# Editing a helical minibinder against a Phyllobacterium PAS domain

A helical proline stands out at the binding site on this PAS domain-containing protein from Phyllobacterium, with nonpolar residues on one side and charged residues nearby. A 71-residue minibinder is edited against this surface. All structures and binding effects here are computed, and none of the binders has been made or assayed.

Target sequence: MQPGKSHELIAYWEQLRGTRAAPERAEIAPAAISRQLADIFILQASAGGEAKFRLAGTRICSIHGRELKDSPFGTLWQTEDRRHISGLIANSLAGKKPVSINAEGMSVRERLSLFEFTLLPLASEASEQFMLGMIVSLGQPFWLESDSIIENSIRSIATLDSRRISRDQVVSRTLQSPKSAIHTIIGKKADHLRLLEGGKSSKQAKTDVKPLS

Starting binder: MAKELLKNLTKKERKLLERFEKFHEAYEEFKKSGKGGKKLKKLLEELSDEDYDKYFQIYLKQAEIERKKRR

Folding the sequences together gives this model.
């Protein structure tokens, strides 16, 4: 896929997660994705429940002719695709694997537009799962925000393998949850600094110690 | 665009943005050095899901304003 917005969002997600399976929701800084914000959404799925829009950018709401917040994600899709969409989301959340969907939207006036949906799973605590998403129009037809898209159909699907882990981030390898692991690892580093200050070699360390003591 | 957003914020909203900016700065520092763990933990524990929603909504609102200007 060629759209700059999609590539940028995926690269940002990859940067944030580093060697972990996915970044936490709190790590997503909207200032860093300001170019994409009107096309961005966040999905929330409770254990055993449907994924619903928690937040949605105004352009994608305008494209679909309605406020999307609190709506099930499946309602964007033709009935025949809804089980497949639910399965894609569930698998993405479980495996922390990004998904890209090329879709064809049909408007009230039966006009067609191509879209790319990008779905990026986030790390979560407990039974609530979150997903960062984006919808990009591939053709930018002039009618897009004046003739509402009433349903989308799947044209193709791509998934990314999230099993690749950078070996430069040893700390991340032992983590079950990014938030939980961060708390554990950070505490140990603070104790290390205390020990260095207490040693009698601190005179030499003081001259070149990383924080300049 | 970010500057316009910051100029029109309420005091509550500005404080909220500052809390998240401090969290993001602490996180980047931790990623680079492995240091600052107590600070990062404290900042993260002070942020709720509702705080994050409000934080994100400030930027979504700004994006809407910018789209309206282009009409």
């Amino acid at each position: 896929m060629q759209p700059g917005k999609s590539h940028e969002l995926i690269a940002y997600w990859e940067q944030l997660r580093g060697t972990r399976a996915a970044p936490e929701r709190a790590e997503i800084a909207p200032a860093a994705i300001s170019r994409q914000l009107a096309d961005i959404f966040i999905l929330q799925a409770s254990a055993g429940g449907e994924a619903k829009f928690r937040l949605a950018g105004t352009r994608i709401c305008s494209i679909h002719g309605r406020e999307l917040k609190d709506s099930p994600f499946g309602t964007l899709w033709q009935t025949e695709d809804r089980r497949h969409i639910s399965g894609l989301i569930a698998n993405s959340l479980a495996g922390k694997k990004p998904v890209s969907i090329n879709a064809e939207g049909m408007s009230v006036r039966e006009r067609l537009s191509l879209f790319e949906f990008t779905l990026l799973p986030l790390a979560s605590e407990a039974s609530e799962q979150f997903m960062l998403g984006m919808i990009v129009s591939l053709g930018q037809p002039f009618w897009l925000e004046s003739d509402s898209i009433i349903e989308n159909s799947i044209r193709s699907i791509a998934t990314l393998d999230s099993r690749r882990i950078s070996r430069d981030q040893v700390v991340s390898r032992t983590l079950q949850s990014p938030k939980s692991a961060i708390h554990t690892i950070i505490g140990k580093k603070a104790d290390h600094l205390r020990l260095l200050e207490g040693g009698k070699s601190s005179k030499q360390a003081k001259t070149d110690v990383k924080p300049l003591s | 665009m970010a500057k316009e957003l910051l100029k029109n914020l309420t005091k509550k909203e500005r404080k909220l943005l500052e809390r998240f900016e401090k969290f993001h700065e602490a996180y980047e520092e931790f990623k680079k050095s492995g240091k600052g763990g107590k600070k990062l933990k404290k900042l993260l524990e002070e942020l709720s899901d509702e705080d994050y929603d409000k934080y994100f909504q400030i930027y979504l609102k700004q994006a809407e304003i910018e789209r309206k200007k282009r009409r």

Initially, the binder's fourth helix provides most of the interface. Its Tyr55, Phe56 and Tyr59 surround target Pro30, its Asp49 and Asp53 form salt bridges with target Arg25, and its Tyr52 hydrogen-bonds to the target backbone. The second helix lies against target Ala26, Glu27 and Ala29. Each trial is compared with the parent sequence, meaning the best design up to that point.

## Glu28 to Asp

Changing binder Glu28 to Asp leaves the ranking essentially unchanged. Neither acid holds a steady target contact from this second-helix position. The pose shifts, and binder Met1 and Phe30 lose their contacts with target Ser34 and Ile185, at no evident cost.

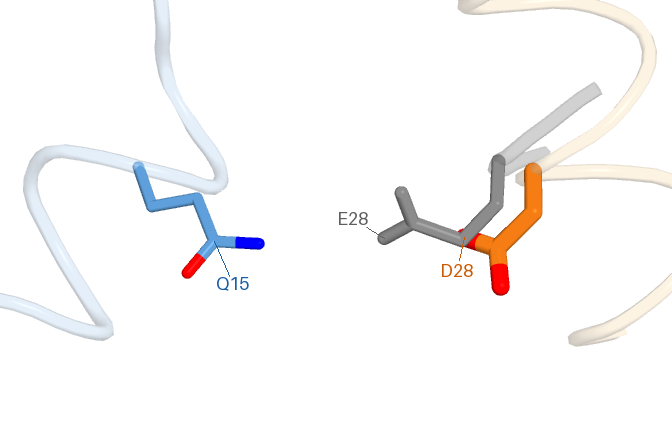
Binder Glu28 to Asp near target Gln15, with the old side chain in gray, the new one in orange and target residues in blue. Dashes in these pictures mark polar contacts in a single prediction; only those that persist from model to model count as bonds in the text.

## Leu60 to Asp

The edit of binder Leu60 to Asp is computed to be strongly unfavorable. Leucine rests against target Leu37 from the fourth helix, whereas the variant yields no reliable bound structure. A likely cause is the cost of stripping water from a carboxylate beside a nonpolar surface.

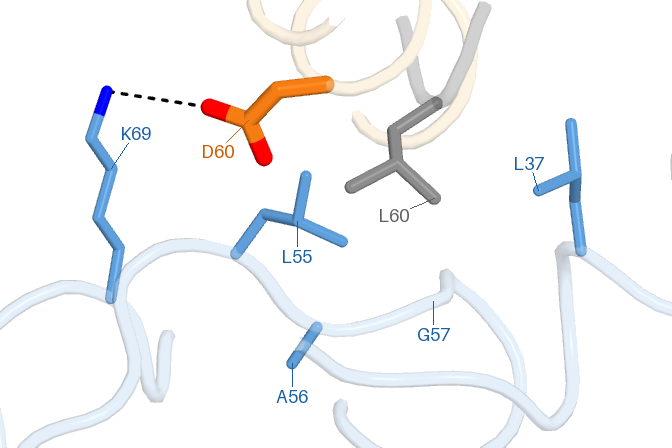
Binder Leu60 to Asp, with target Leu37, Leu55, Ala56, Gly57 and Lys69.

## Arg67 to Lys

Binder Arg67 to Lys, late in the fourth helix, scores far below the parent sequence. Arginine forms a salt bridge with target Glu145 and lies against target Arg59 despite their like charges. Lysine keeps only the bridge. In the altered pose, binder Leu60 gains target Leu55, but binder Phe56 loses target Ile42 and binder Met1 loses target Ser34. Charge alone seems insufficient, perhaps because arginine's flat guanidinium group can stack against another arginine.

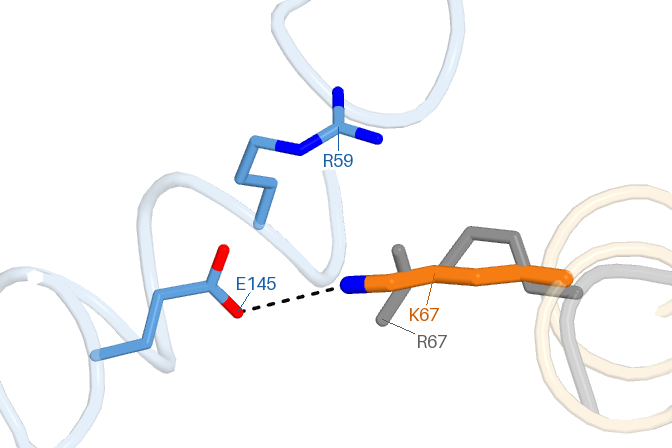
Binder Arg67 to Lys beside target Arg59 and Glu145, with the old binder overlaid on the new pose.

## Tyr55 to Arg

With binder Tyr55 changed to Arg, predicted affinity falls. Arginine preserves this fourth-helix contact with target Pro30 and adds a hydrogen bond to the backbone of target Ile28. The binder also moves: its Phe56 gains target Ile28 and Ile33, while its Met1, His24 and Phe30 lose target Ser34, Ala29 and Ile185, respectively. An aromatic face may suit the proline ring better than a flexible, charged chain does.

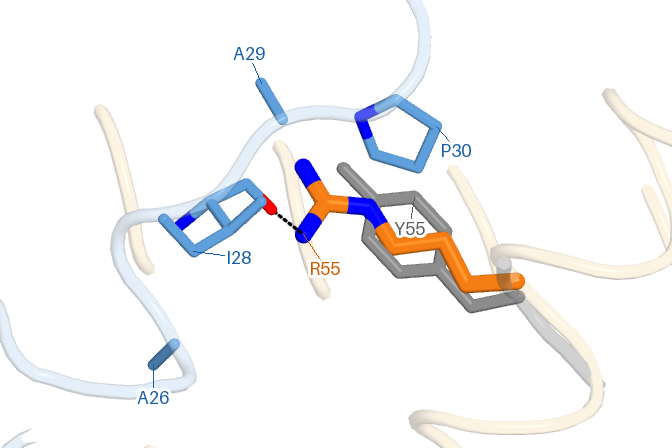
Binder Tyr55 to Arg with target Ala26, Ile28, Ala29 and Pro30, the old binder being overlaid on the new pose.

## Phe56 to Ile

Binder Phe56 to Ile ranks about level with the parent sequence. From the fourth helix, phenylalanine reaches target Pro30, Leu37, Ile40, Ile42 and Leu55; isoleucine only grazes Pro30, Ile42 and Leu55. As the pose adjusts, binder Asp49 gains a backbone hydrogen bond with target Arg25, while binder Gln57 and Met1 lose target Leu55 and Ser34. The contacts do not readily explain why so much packing can be spared.

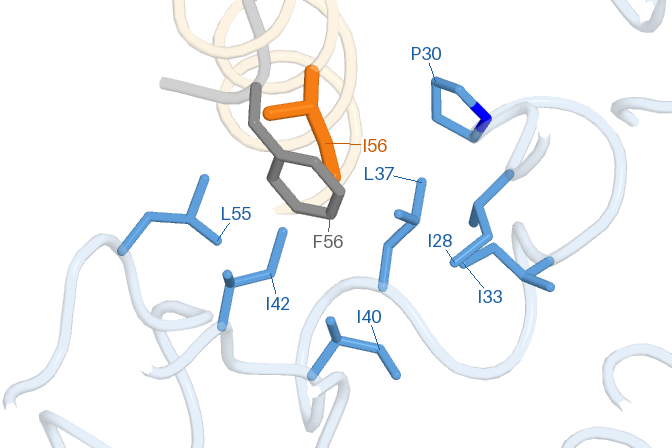
Binder Phe56 to Ile among target Ile28, Pro30, Ile33, Leu37, Ile40, Ile42 and Leu55.

## Glu45 to Arg

Predicted affinity holds steady when binder Glu45 is changed to Arg. Neither residue engages the target consistently from the third helix, which probably explains why the charge reversal is tolerated. The pose shifts, again releasing the contacts of binder Met1 and Phe30 with target Ser34 and Ile185.

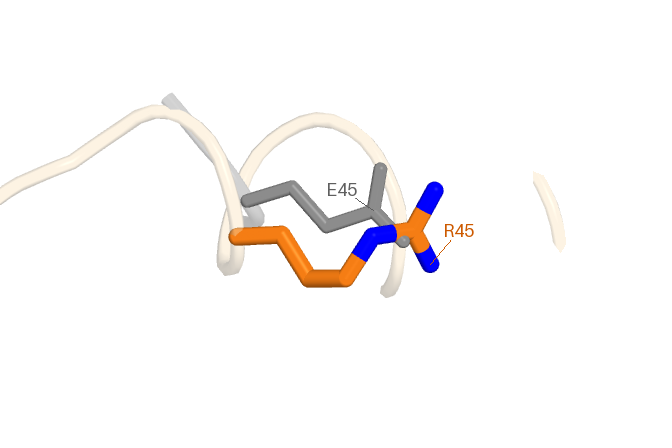
Binder Glu45 to Arg, with the old binder overlaid on the new pose and no target residue near enough to draw.

## Tyr59 to Ile

Binder Tyr59 to Ile ranks much worse than the parent sequence. This fourth-helix tyrosine covers target Pro30 and Ala31, and with isoleucine the complex cannot be modelled with confidence. A short, branched side chain probably cannot replace the broad ring over this surface.

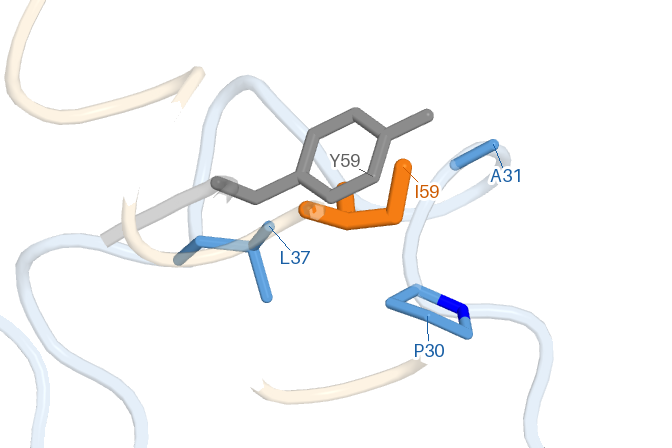
Binder Tyr59 to Ile, with target Pro30, Ala31 and Leu37.

## Tyr27 to Trp

In the second helix, binder Tyr27 to Trp is computed to be neutral. Both rings contact target Glu27 and hydrogen-bond to it, although the pose changes and tryptophan lacks tyrosine's contact with target Ile182. The indole NH plausibly stands in for the hydroxyl as a donor.

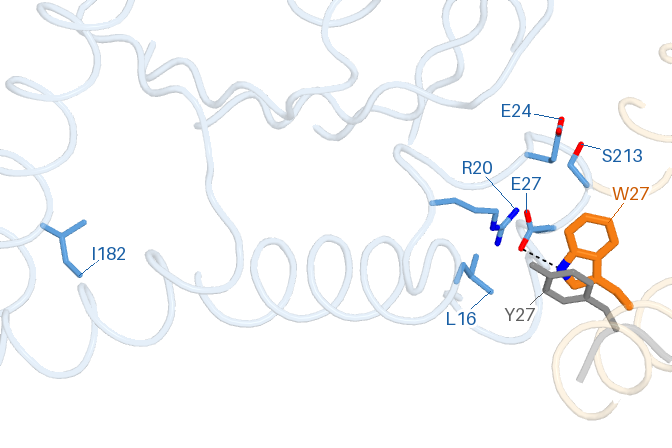
Binder Tyr27 to Trp, with target Leu16, Arg20, Glu24, Glu27, Ile182 and Ser213.

## Lys38 to Glu

Binder Lys38 to Glu scores on a par with the parent sequence. This third-helix position has no persistent target partner with either charge. The accompanying shift separates binder Met1 from target Ser34 and binder Phe30 from target Ile185, further suggesting that these contacts are dispensable.

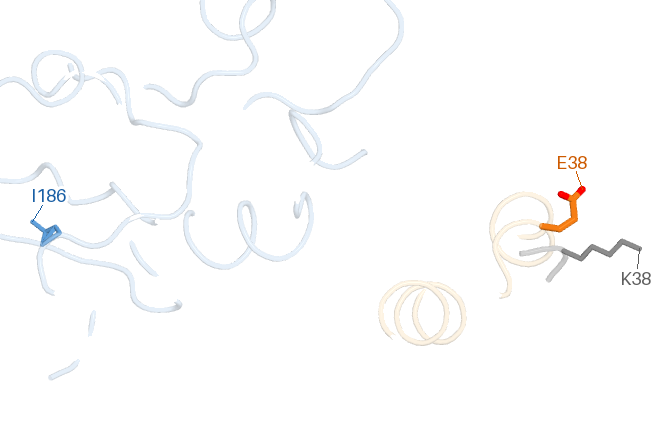
Binder Lys38 to Glu near target Ile186.

## Glu64 to Ser

Changing binder Glu64 to Ser makes no clear difference to predicted affinity. Both residues touch target Thr58 from the fourth helix, so neither the length nor the charge of glutamate appears necessary. Elsewhere, only the contact of binder Met1 with target Ser34 is lost. The starting design remains the parent sequence.

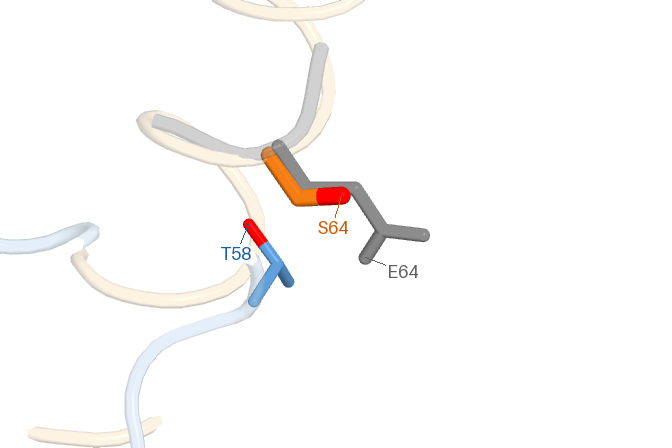
Binder Glu64 to Ser beside target Thr58.

## Tyr27 to His

Binder Tyr27 to His ranks better and becomes the parent sequence. In a shifted pose, histidine retains the packing and hydrogen bond with target Glu27 while giving up target Ile182. Tryptophan shows the same pattern without a gain, so the contacts alone do not account for the result. The compact imidazole may simply fit better beside the carboxylate.

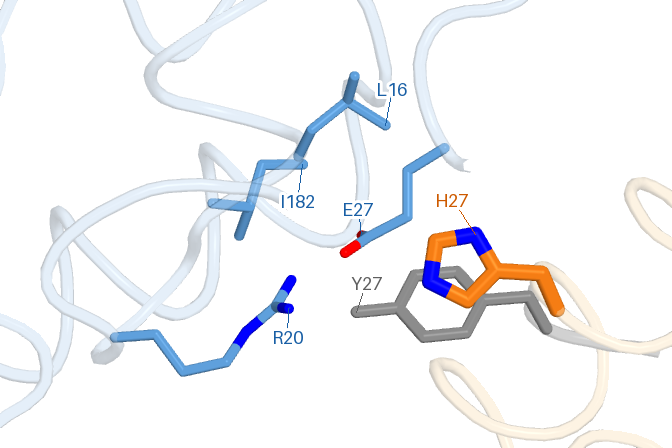
Binder Tyr27 to His, with target Leu16, Arg20, Glu27 and Ile182.

## His24 to Tyr

Predicted affinity rises with binder His24 to Tyr, and the edit is carried forward alongside His27. Both residues lie against target Glu27 and Ala29 from the second helix, but in the new pose tyrosine also hydrogen-bonds to the backbone of target Ala26 and Ile28. Its longer reach likely brings a polar group within range of the main chain without sacrificing packing.

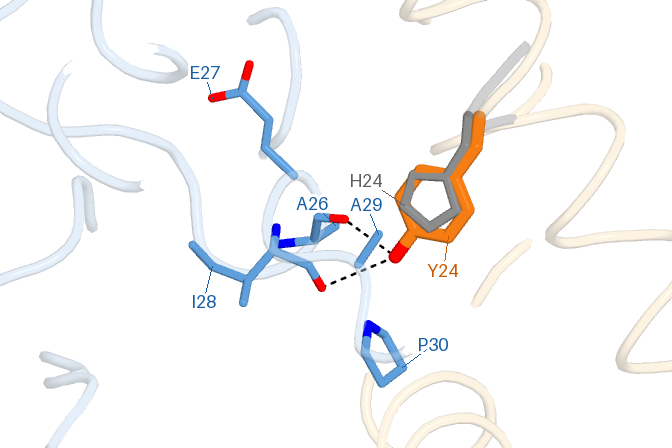
Binder His24 to Tyr along target Ala26, Glu27, Ile28, Ala29 and Pro30, with the old binder overlaid on the new pose.

## Lys31 to Phe

Binder Lys31 to Phe scores much like the parent sequence and is not retained. This second-helix lysine only brushes target Gln15, Leu16, Ser177 and Pro178. Phenylalanine settles against target Lys179 and Ile182 as the pose moves, but packing in this outlying region appears to add little.

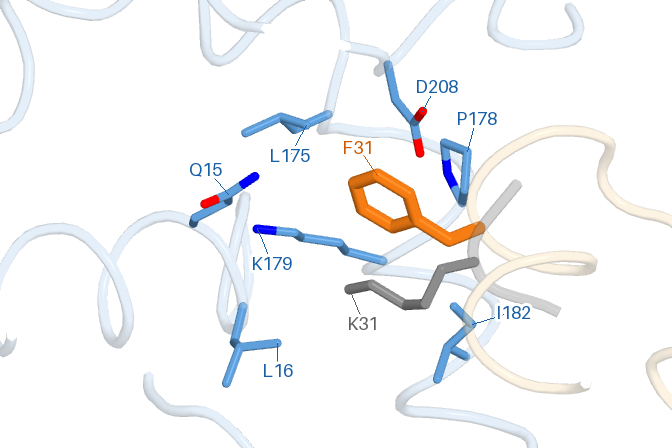
Binder Lys31 to Phe, with target residues including Gln15, Leu16, Pro178, Lys179 and Ile182.

## Lys41 to Ile

The ranking hardly moves for binder Lys41 to Ile, so the parent sequence stands. Lysine makes marginal contact with target His192 from the third helix, and isoleucine has no steady partner. The shifted pose adds a hydrogen bond between binder Glu64 and target Thr58, without a net computed benefit.

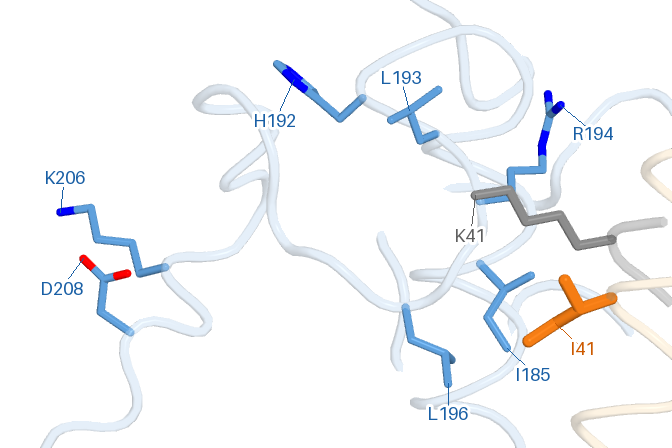
Binder Lys41 to Ile, with target residues including Ile185, His192, Leu193 and Arg194.

## Lys32 to Met

Binder Lys32 to Met is computed to be neither favorable nor unfavorable, and is not kept. Neither side chain makes lasting target contact from the second helix. The pose changes and binder Asp53 no longer packs against target Arg54, with no apparent penalty.

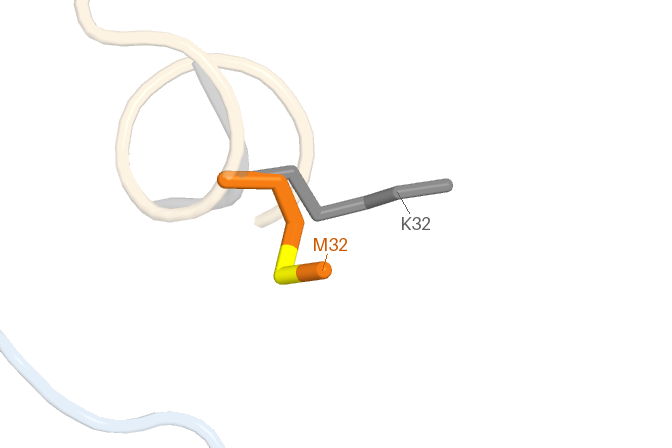
Binder Lys32 to Met, with the old binder overlaid on the new pose and no target residue within drawing range.

## Leu40 to Tyr

Binder Leu40 to Tyr scores above the parent sequence and is adopted. Leucine has no steady target contact from the third helix, whereas tyrosine hydrogen-bonds to target Glu27. With the change of pose, binder Phe23 also meets target Glu27 and binder Leu44 meets target Glu24. The added donor and the extra packing may both contribute.

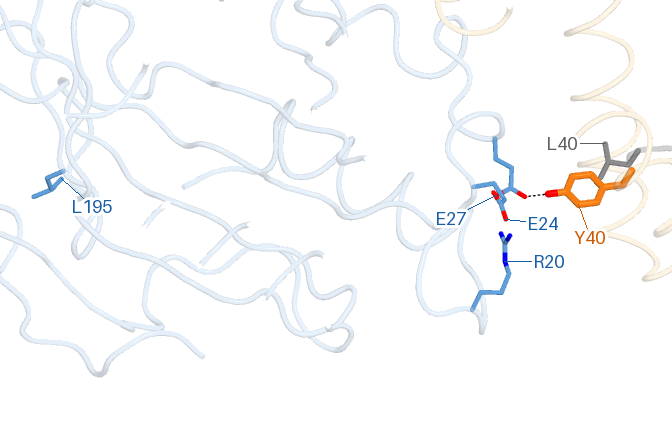
Binder Leu40 to Tyr, with target Arg20, Glu24, Glu27 and Leu195.

## The resulting design and the preferences of the site

The best design combines Tyr27 to His, His24 to Tyr and Leu40 to Tyr. It ranks far better than the starting binder, and its interface is predicted with confidence.

Final binder: MAKELLKNLTKKERKLLERFEKFYEAHEEFKKSGKGGKKYKKLLEELSDEDYDKYFQIYLKQAEIERKKRR

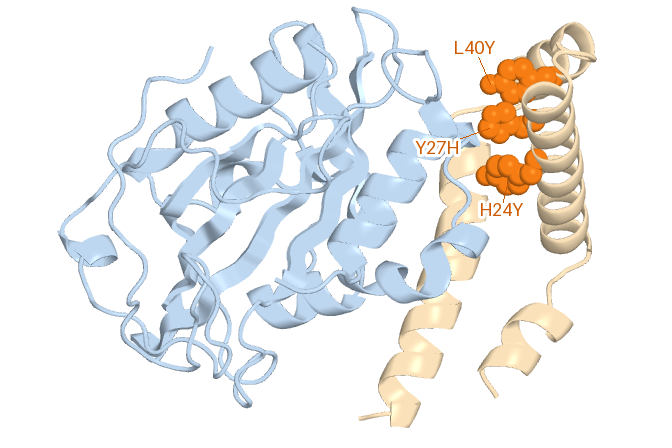
The whole final complex, with the target in pale blue, the binder in pale orange and side chains that differ from the start as orange spheres.

The predictions favor aromatic rings at binder positions 55 and 59 around target Pro30, nonpolar leucine at binder position 60 against target Leu37, and arginine at binder position 67 beside target Arg59 and Glu145. Binder position 56 accepts either phenylalanine or isoleucine. Binder Asp49, Tyr52 and Asp53 form polar contacts with target Arg25 in both the starting and final models, although no trial tests them.

The computed gains come from hydrogen-bonding rings around target residues 26 to 29: binder Tyr24 addresses the backbone, while binder His27 and Tyr40 engage target Glu27. Edits at binder positions 28, 31, 32, 38, 41, 45 and 64 make little difference. The predictions argue against an acid at binder position 60, lysine at 67, and giving up the tyrosines at 55 and 59 for arginine and isoleucine, respectively.